User: The target is the cupin type-2 domain of 1-hydroxy-2-naphthoate 1,2-dioxygenase from Nocardioides sp.

Target sequence: VQRLAPGFDGKSHRRSSSAITYVISGSGTMVTEDETITFNRGDVISLPNWTNFRWTNDSEIEPVLLF

Starting minibinder: SNFYAAFAEFLGDIAYYENQMKDKEAKKLLIKIAKNLGRIYEKYIGGPEKYYKKFLKDLYNAMKDVKKEAKDKKLIKAIDNLMKKAKKKMKEAN

Predicted structure:
Amino acid sequence: VQRLAPGFDGKSHRRSSSAITYVISGSGTMVTEDETITFNRGDVISLPNWTNFRWTNDSEIEPVLLF
Amino acid sequence: SNFYAAFAEFLGDIAYYENQMKDKEAKKLLIKIAKNLGRIYEKYIGGPEKYYKKFLKDLYNAMKDVKKEAKDKKLIKAIDNLMKKAKKKMKEAN
């Protein structure tokens, strides 16, 4: 479980393998070089391998929990 | 809870299988299964534990439906493994 604090704006990084993430609670974005994907509670996010991405949580009060 | 534990195990298995697939369509179908798992989990989370077996049955049926679209041999085997796991957990829930 990964927690994104209110106001979180993460550093870009790249995975060598793909991953699947589930949004337990909160809303935010996954930002890549090509697009910004908005996510909400209950969404499944496919993380492409070898692509730079970062997580954001624009809420000033609500954390994001990712599985 | 049993819901969370099963959800975590299935999501982990799906992610593992998706990472092992080279076929783009097979990857898309595994992502579809993950999305169905999430939707079904949300249907039962917060409800009584007595619905745990029904959660597993719904998941099993959703995977069976996606299997009908599968053409890749590795994908078909992965889906069969996931379905077998769901059946085993249903038997243990009795």

Expert: All structures and mutation effects discussed here are computed predictions, not measurements.

User: What does E18Q do in the binder's first helix?

Expert: The starting design has no reliable placement on the target, so Glu18 has no contacts to compare. Predicted binding is about the same, and the parent sequence stays. Gln18 hydrogen-bonds to target Ser18 and rests against target Ile20, but these contacts bring no clear advantage.

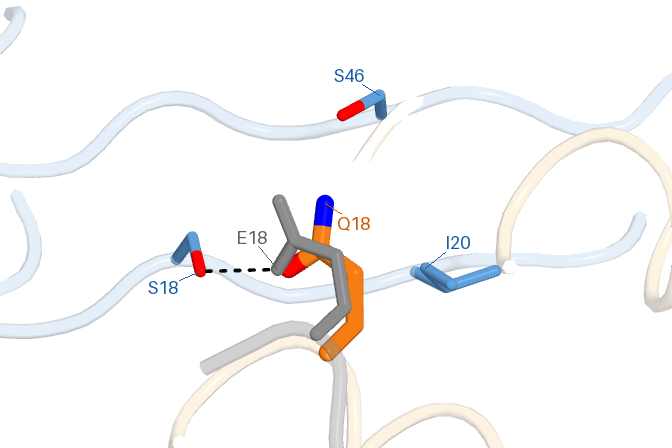
E18Q with target Ser18, Ile20 and Ser46, showing the old side chain in gray, the new one in orange and target residues in blue. The close-ups each come from a single predicted structure, whose polar contacts are dashed; only those that persist from model to model count as bonds in the text.

User: What about I14K, in the same helix?

Expert: Ile14 likewise has no dependable contacts. The mutant underperforms in silico and is dropped. Its placement is still uncertain, so contacts cannot explain the decline, though a charge may be unwelcome at this hydrophobic position.

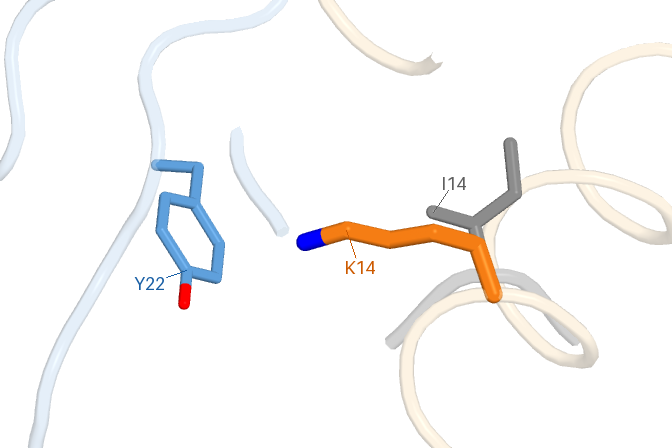
I14K with target Tyr22, the old binder overlaid on the new pose.

User: And I14L?

Expert: This replaces the same isoleucine, with its undefined contacts. The mutation is predicted to strengthen binding greatly, and the mutant becomes the parent sequence. The binder now has a defined position, although Leu14 only grazes target Ile20. Leucine suits helices better than beta-branched isoleucine and, unlike lysine, stays hydrophobic, so it may help by settling the binder's own fold.

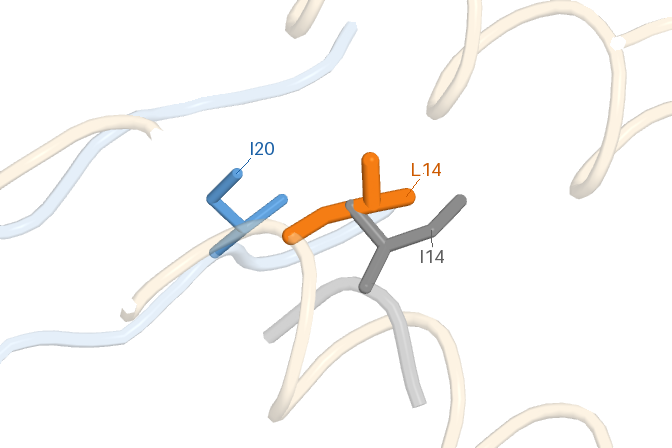
I14L with target Ile20.

User: What happens with G12D and E18H together?

Expert: In the first helix, Gly12 has no steady partner, while Glu18 now hydrogen-bonds to target Ser46. The pair is slightly favored by the calculation and is carried forward. Asp12 makes no lasting target contact, His18 trades the hydrogen bond for packing against target Ile20, and binder Tyr4 gains contact with target Val1. This mutant alone cannot show which mutation helps.

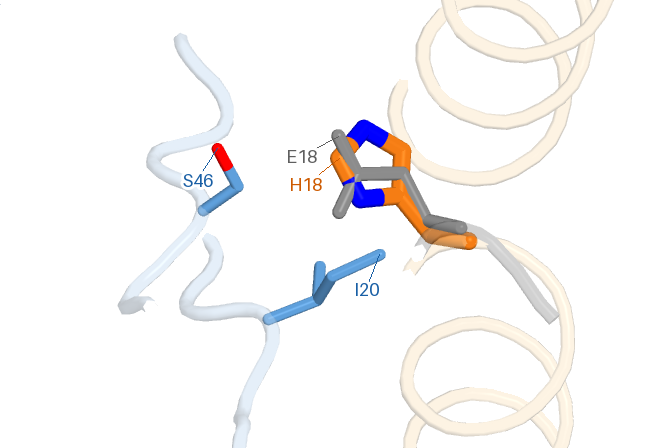
E18H with target Ile20 and Ser46.

User: How does N36Y fare in the second helix?

Expert: Asn36 has no consistent contact with the target. The mutant is predicted to bind far more weakly and is discarded. Tyr36 finds no partner either, but binder Tyr4 loses target Val1 and Phe67, while binder Asp12, Ile31 and Gly38 pick up contacts. The bulky ring may alter how the helices sit, shifting the interface indirectly.

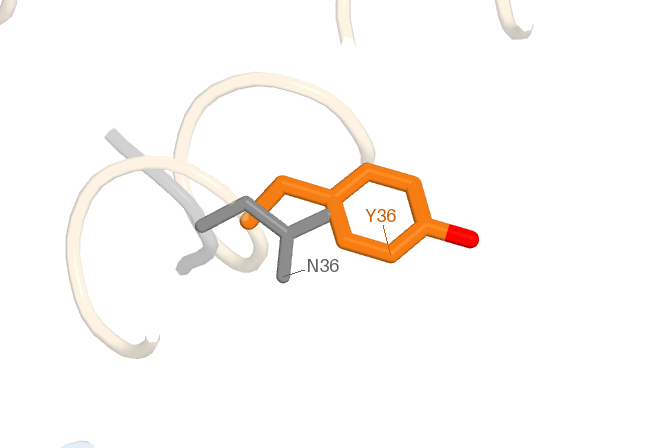
N36Y, with no target residue near enough to draw.

User: What about H18T with N19T?

Expert: In the first helix, His18 lies against target Ile20 and Asn19 against target Ser18. The calculation finds little difference, so the parent sequence stands. Thr18 only brushes target Ile20 and Ser46, and Thr19 just reaches target Ser18. The packing they replace probably contributes little.

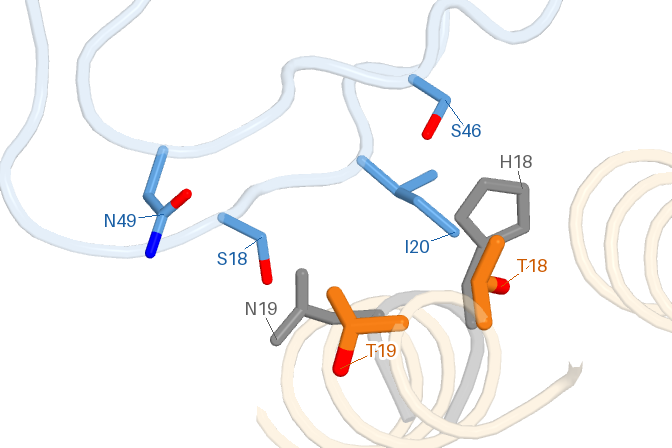
H18T and N19T with target Ser18, Ile20, Ser46 and Asn49.

User: And L11M with H18R?

Expert: Leu11, in the first helix, sits against target Phe67, and His18 against target Ile20. The pair is strongly disfavored by the calculation and is not kept. Met11 contacts Ile20 instead of Phe67, Arg18 hydrogen-bonds to target Ser46, and binder Asn19 to target Ser18. Meanwhile, binder Tyr4 loses target Val1 and binder Phe7 loses target Tyr22. Those losses may outweigh the new bonds, but neither mutation can be blamed alone.

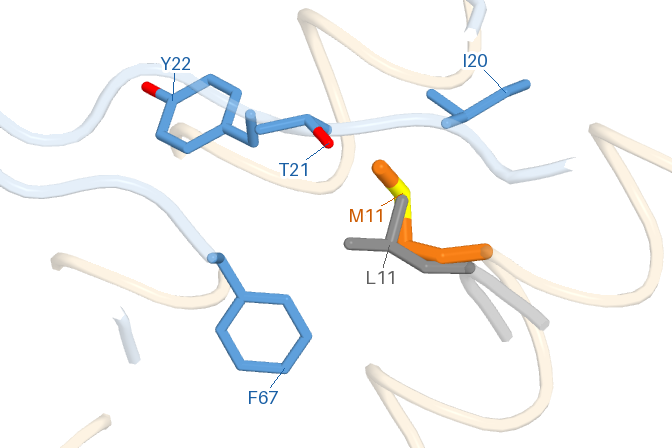
L11M with target Ile20, Thr21, Tyr22 and Phe67.

User: What does H18E do?

Expert: It replaces the histidine resting on target Ile20 with the original glutamate. The mutant is predicted to bind more tightly and becomes the parent sequence. Glu18 recovers its hydrogen bond to target Ser46, and binder Ile31 gains contact with target Ile20. A carboxylate is a good acceptor for a serine hydroxyl, which may explain its edge.

This design differs from the I14L mutant only by G12D, so Asp12 appears helpful too, for reasons its contacts do not reveal.

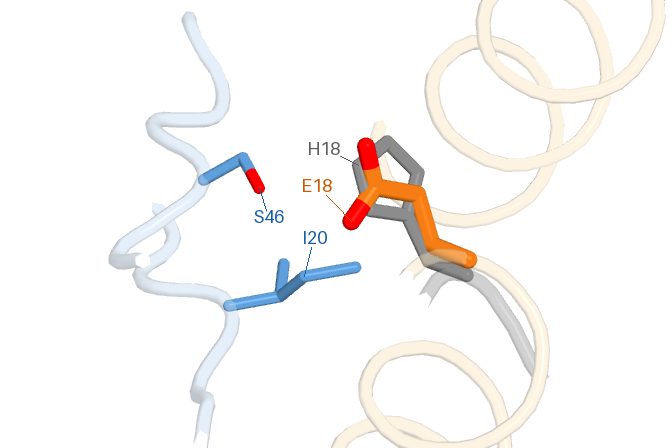
H18E with target Ile20 and Ser46.

User: How about N19E with Y41F?

Expert: Asn19 touches target Ser18, and Tyr41, in the second helix, leans on target Phe67. Predicted binding is essentially unchanged, and neither mutation is kept. Glu19 hydrogen-bonds to target Ser18 and Asn49, Phe41 still meets Phe67, and binder Ile31 loses target Ile20. The hydroxyl of Tyr41 may be dispensable, although opposing effects could be cancelling.

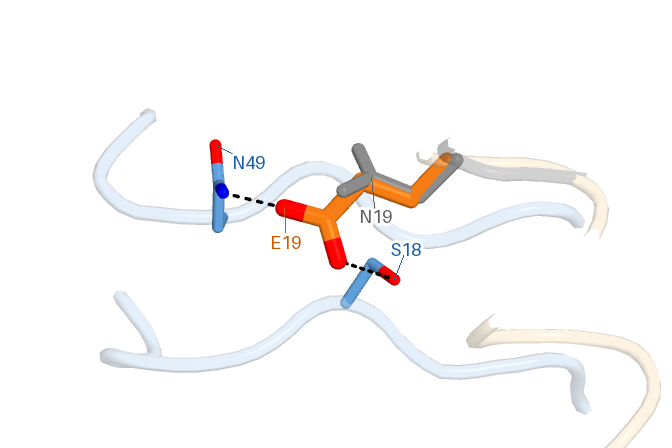
N19E with target Ser18 and Asn49.

User: What happens with L11Y?

Expert: Leu11 packs against target Phe67. The mutation is predicted to weaken binding sharply, so leucine stays. Tyr11 hydrogen-bonds to the backbone of target Ile20, Thr21 and Tyr22 and lies against Ile20, Tyr22 and Phe67. However, binder Tyr4 and Phe7 both lose Phe67, and Tyr4 loses its bond to target Val1. The larger ring seems to make its contacts at its neighbors' expense.

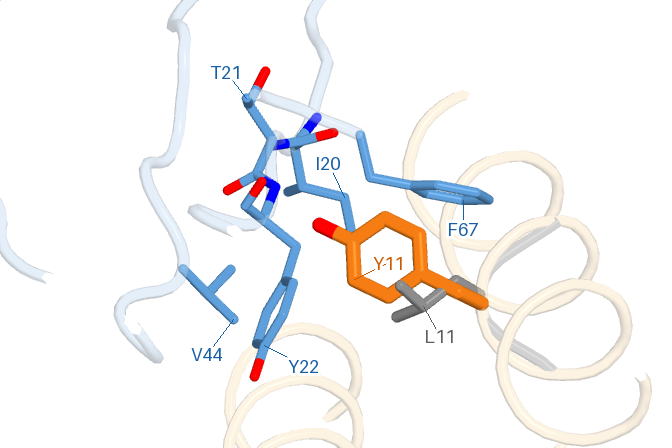
L11Y with target Ile20, Thr21, Tyr22, Val44 and Phe67, the old binder overlaid on the new pose.

User: And K35L, in the second helix?

Expert: Lys35 rests against target Val44. The mutant underperforms by a wide margin in silico and is set aside. The binder can no longer be placed reliably, so there are no new contacts to interpret. Lysine may suit this spot because its long chain can touch valine while its charged tip stays in water.

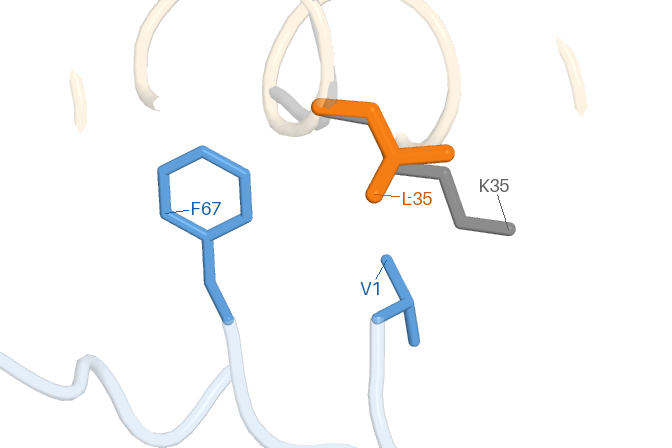
K35L with target Val1 and Phe67, the old binder overlaid on the new pose.

User: What does Y41D do?

Expert: The ring of Tyr41 contacts target Phe67. This mutant is predicted to bind much more weakly, and the parent sequence is retained. No dependable binding arrangement emerges. Tyrosine and phenylalanine both reach Phe67 from here, and a short, charged aspartate probably cannot replace that aromatic packing.

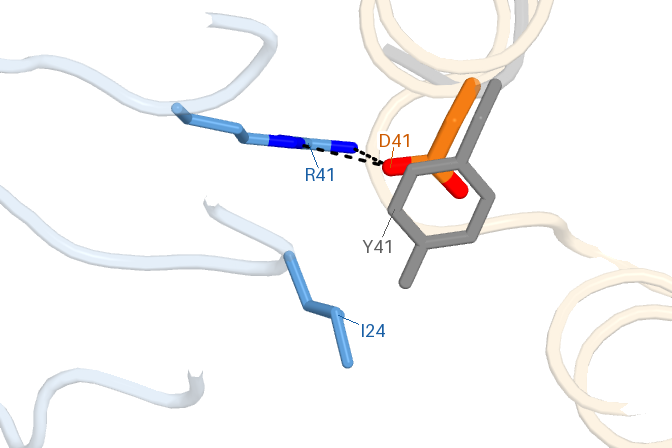
Y41D with target Ile24 and Arg41, the old binder overlaid on the new pose.

User: What about G38M?

Expert: Gly38, in the second helix, lightly touches target Tyr22. The mutation is heavily disfavored by the calculation and is dropped. The binder's position becomes uncertain. Glycine may allow a close approach to the target that a methionine side chain obstructs.

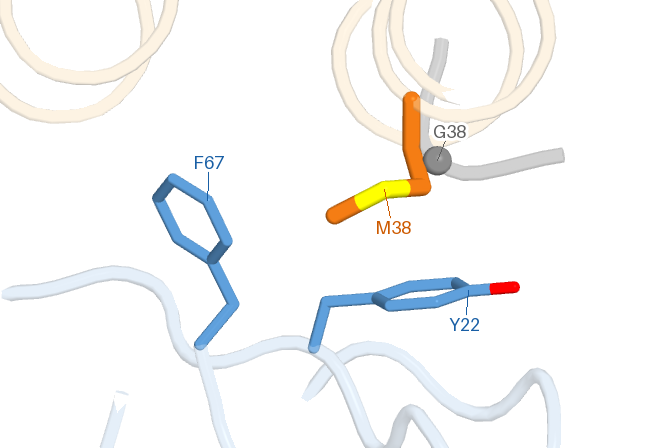
G38M with target Tyr22 and Phe67.

User: How does N19G fare?

Expert: Asn19 lies against target Ser18, in a loop. The mutant performs about like the parent sequence in silico and is not adopted. Gly19 makes no steady target contact, suggesting that this side chain matters little, in line with the threonine and glutamate mutants.

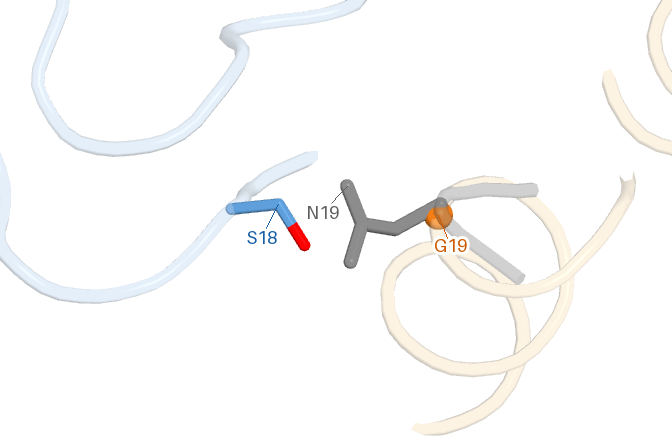
N19G with target Ser18.

User: And F7L, in the first helix?

Expert: Phe7 touches both Tyr22 and Phe67 of the target. The mutation is predicted to weaken binding, so phenylalanine stays. Leu7 keeps Phe67 but not Tyr22, which gains a hydrogen bond to the backbone of binder Arg39. Binder Asn19 also loses target Ser18, and binder Ile31 loses target Ile20. Leucine is probably too small to bridge the two rings.

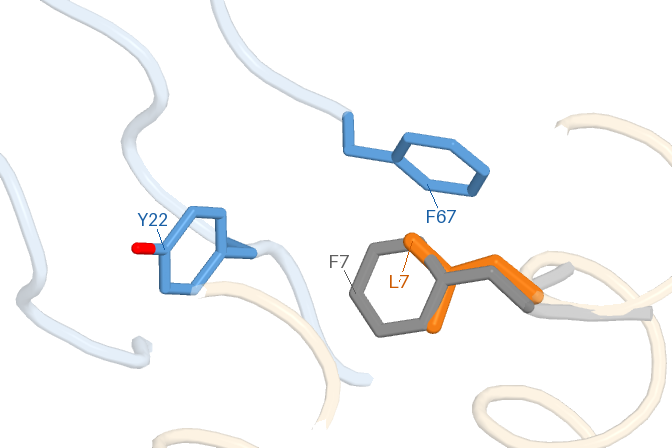
F7L with target Tyr22 and Phe67.

User: What happens with A15W and G38Y together?

Expert: Ala15, in the first helix, nestles against target Ala19 and Ile20, and its backbone hydrogen-bonds to target Ser18. Gly38 skims target Tyr22. The mutant is predicted to bind far more weakly and is not kept. It has no trustworthy placement, plausibly because large rings crowd a close fit. Crowding at position 38 would agree with G38M, but the effect of A15W cannot be separated.

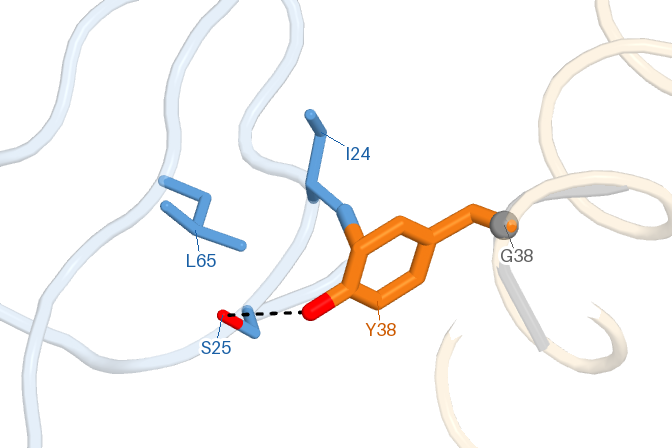
G38Y with target Ile24, Ser25 and Leu65, the old binder overlaid on the new pose.

User: Which design comes out best overall?

Expert: The one carrying G12D and I14L, which is predicted to bind far more tightly than the start and has a confidently modelled interface.

Final sequence: SNFYAAFAEFLDDLAYYENQMKDKEAKKLLIKIAKNLGRIYEKYIGGPEKYYKKFLKDLYNAMKDVKKEAKDKKLIKAIDNLMKKAKKKMKEAN

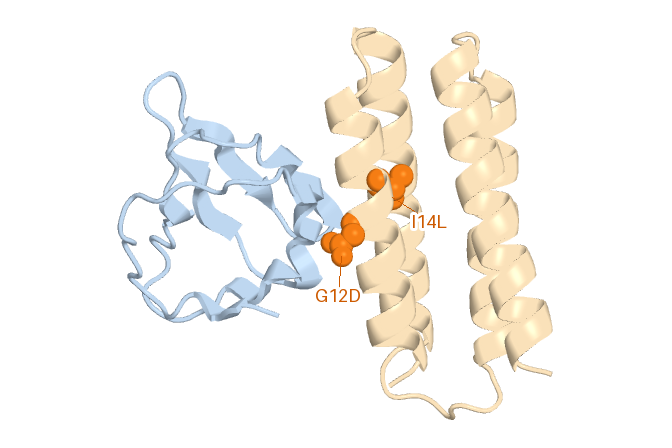
The final complex, with the target pale blue, the binder pale orange and side chains that differ from the start as orange spheres.

User: What does this target want from a binder?

Expert: The predictions favor two helices covering a largely hydrophobic patch on the target's strands. Binder Tyr4, Phe7, Ala8, Leu11 and Tyr41 surround target Phe67, with aromatic rings preferred at 7 and 41 and leucine at 11. Binder Ala15 and Ile31 cover target Ile20, while binder Ile31, Ala34 and Lys35 meet target Val44.

Hydrogen bonds link binder Tyr4 to the backbone of target Val1, binder Glu18 to target Ser46, and binder Glu42 to target Tyr22. Leucine at binder position 14 and aspartate at 12 are favored despite little or no direct contact, and position 19 tolerates varied side chains.

The calculation disfavors bulk in place of binder Gly38, tyrosine at 11 or 36, lysine at 14, aspartate at 41, and leucine at 7 or 35. Extra hydrogen bonds bring no predicted gain in mutants that also disturb the packing around target Phe67 and Tyr22.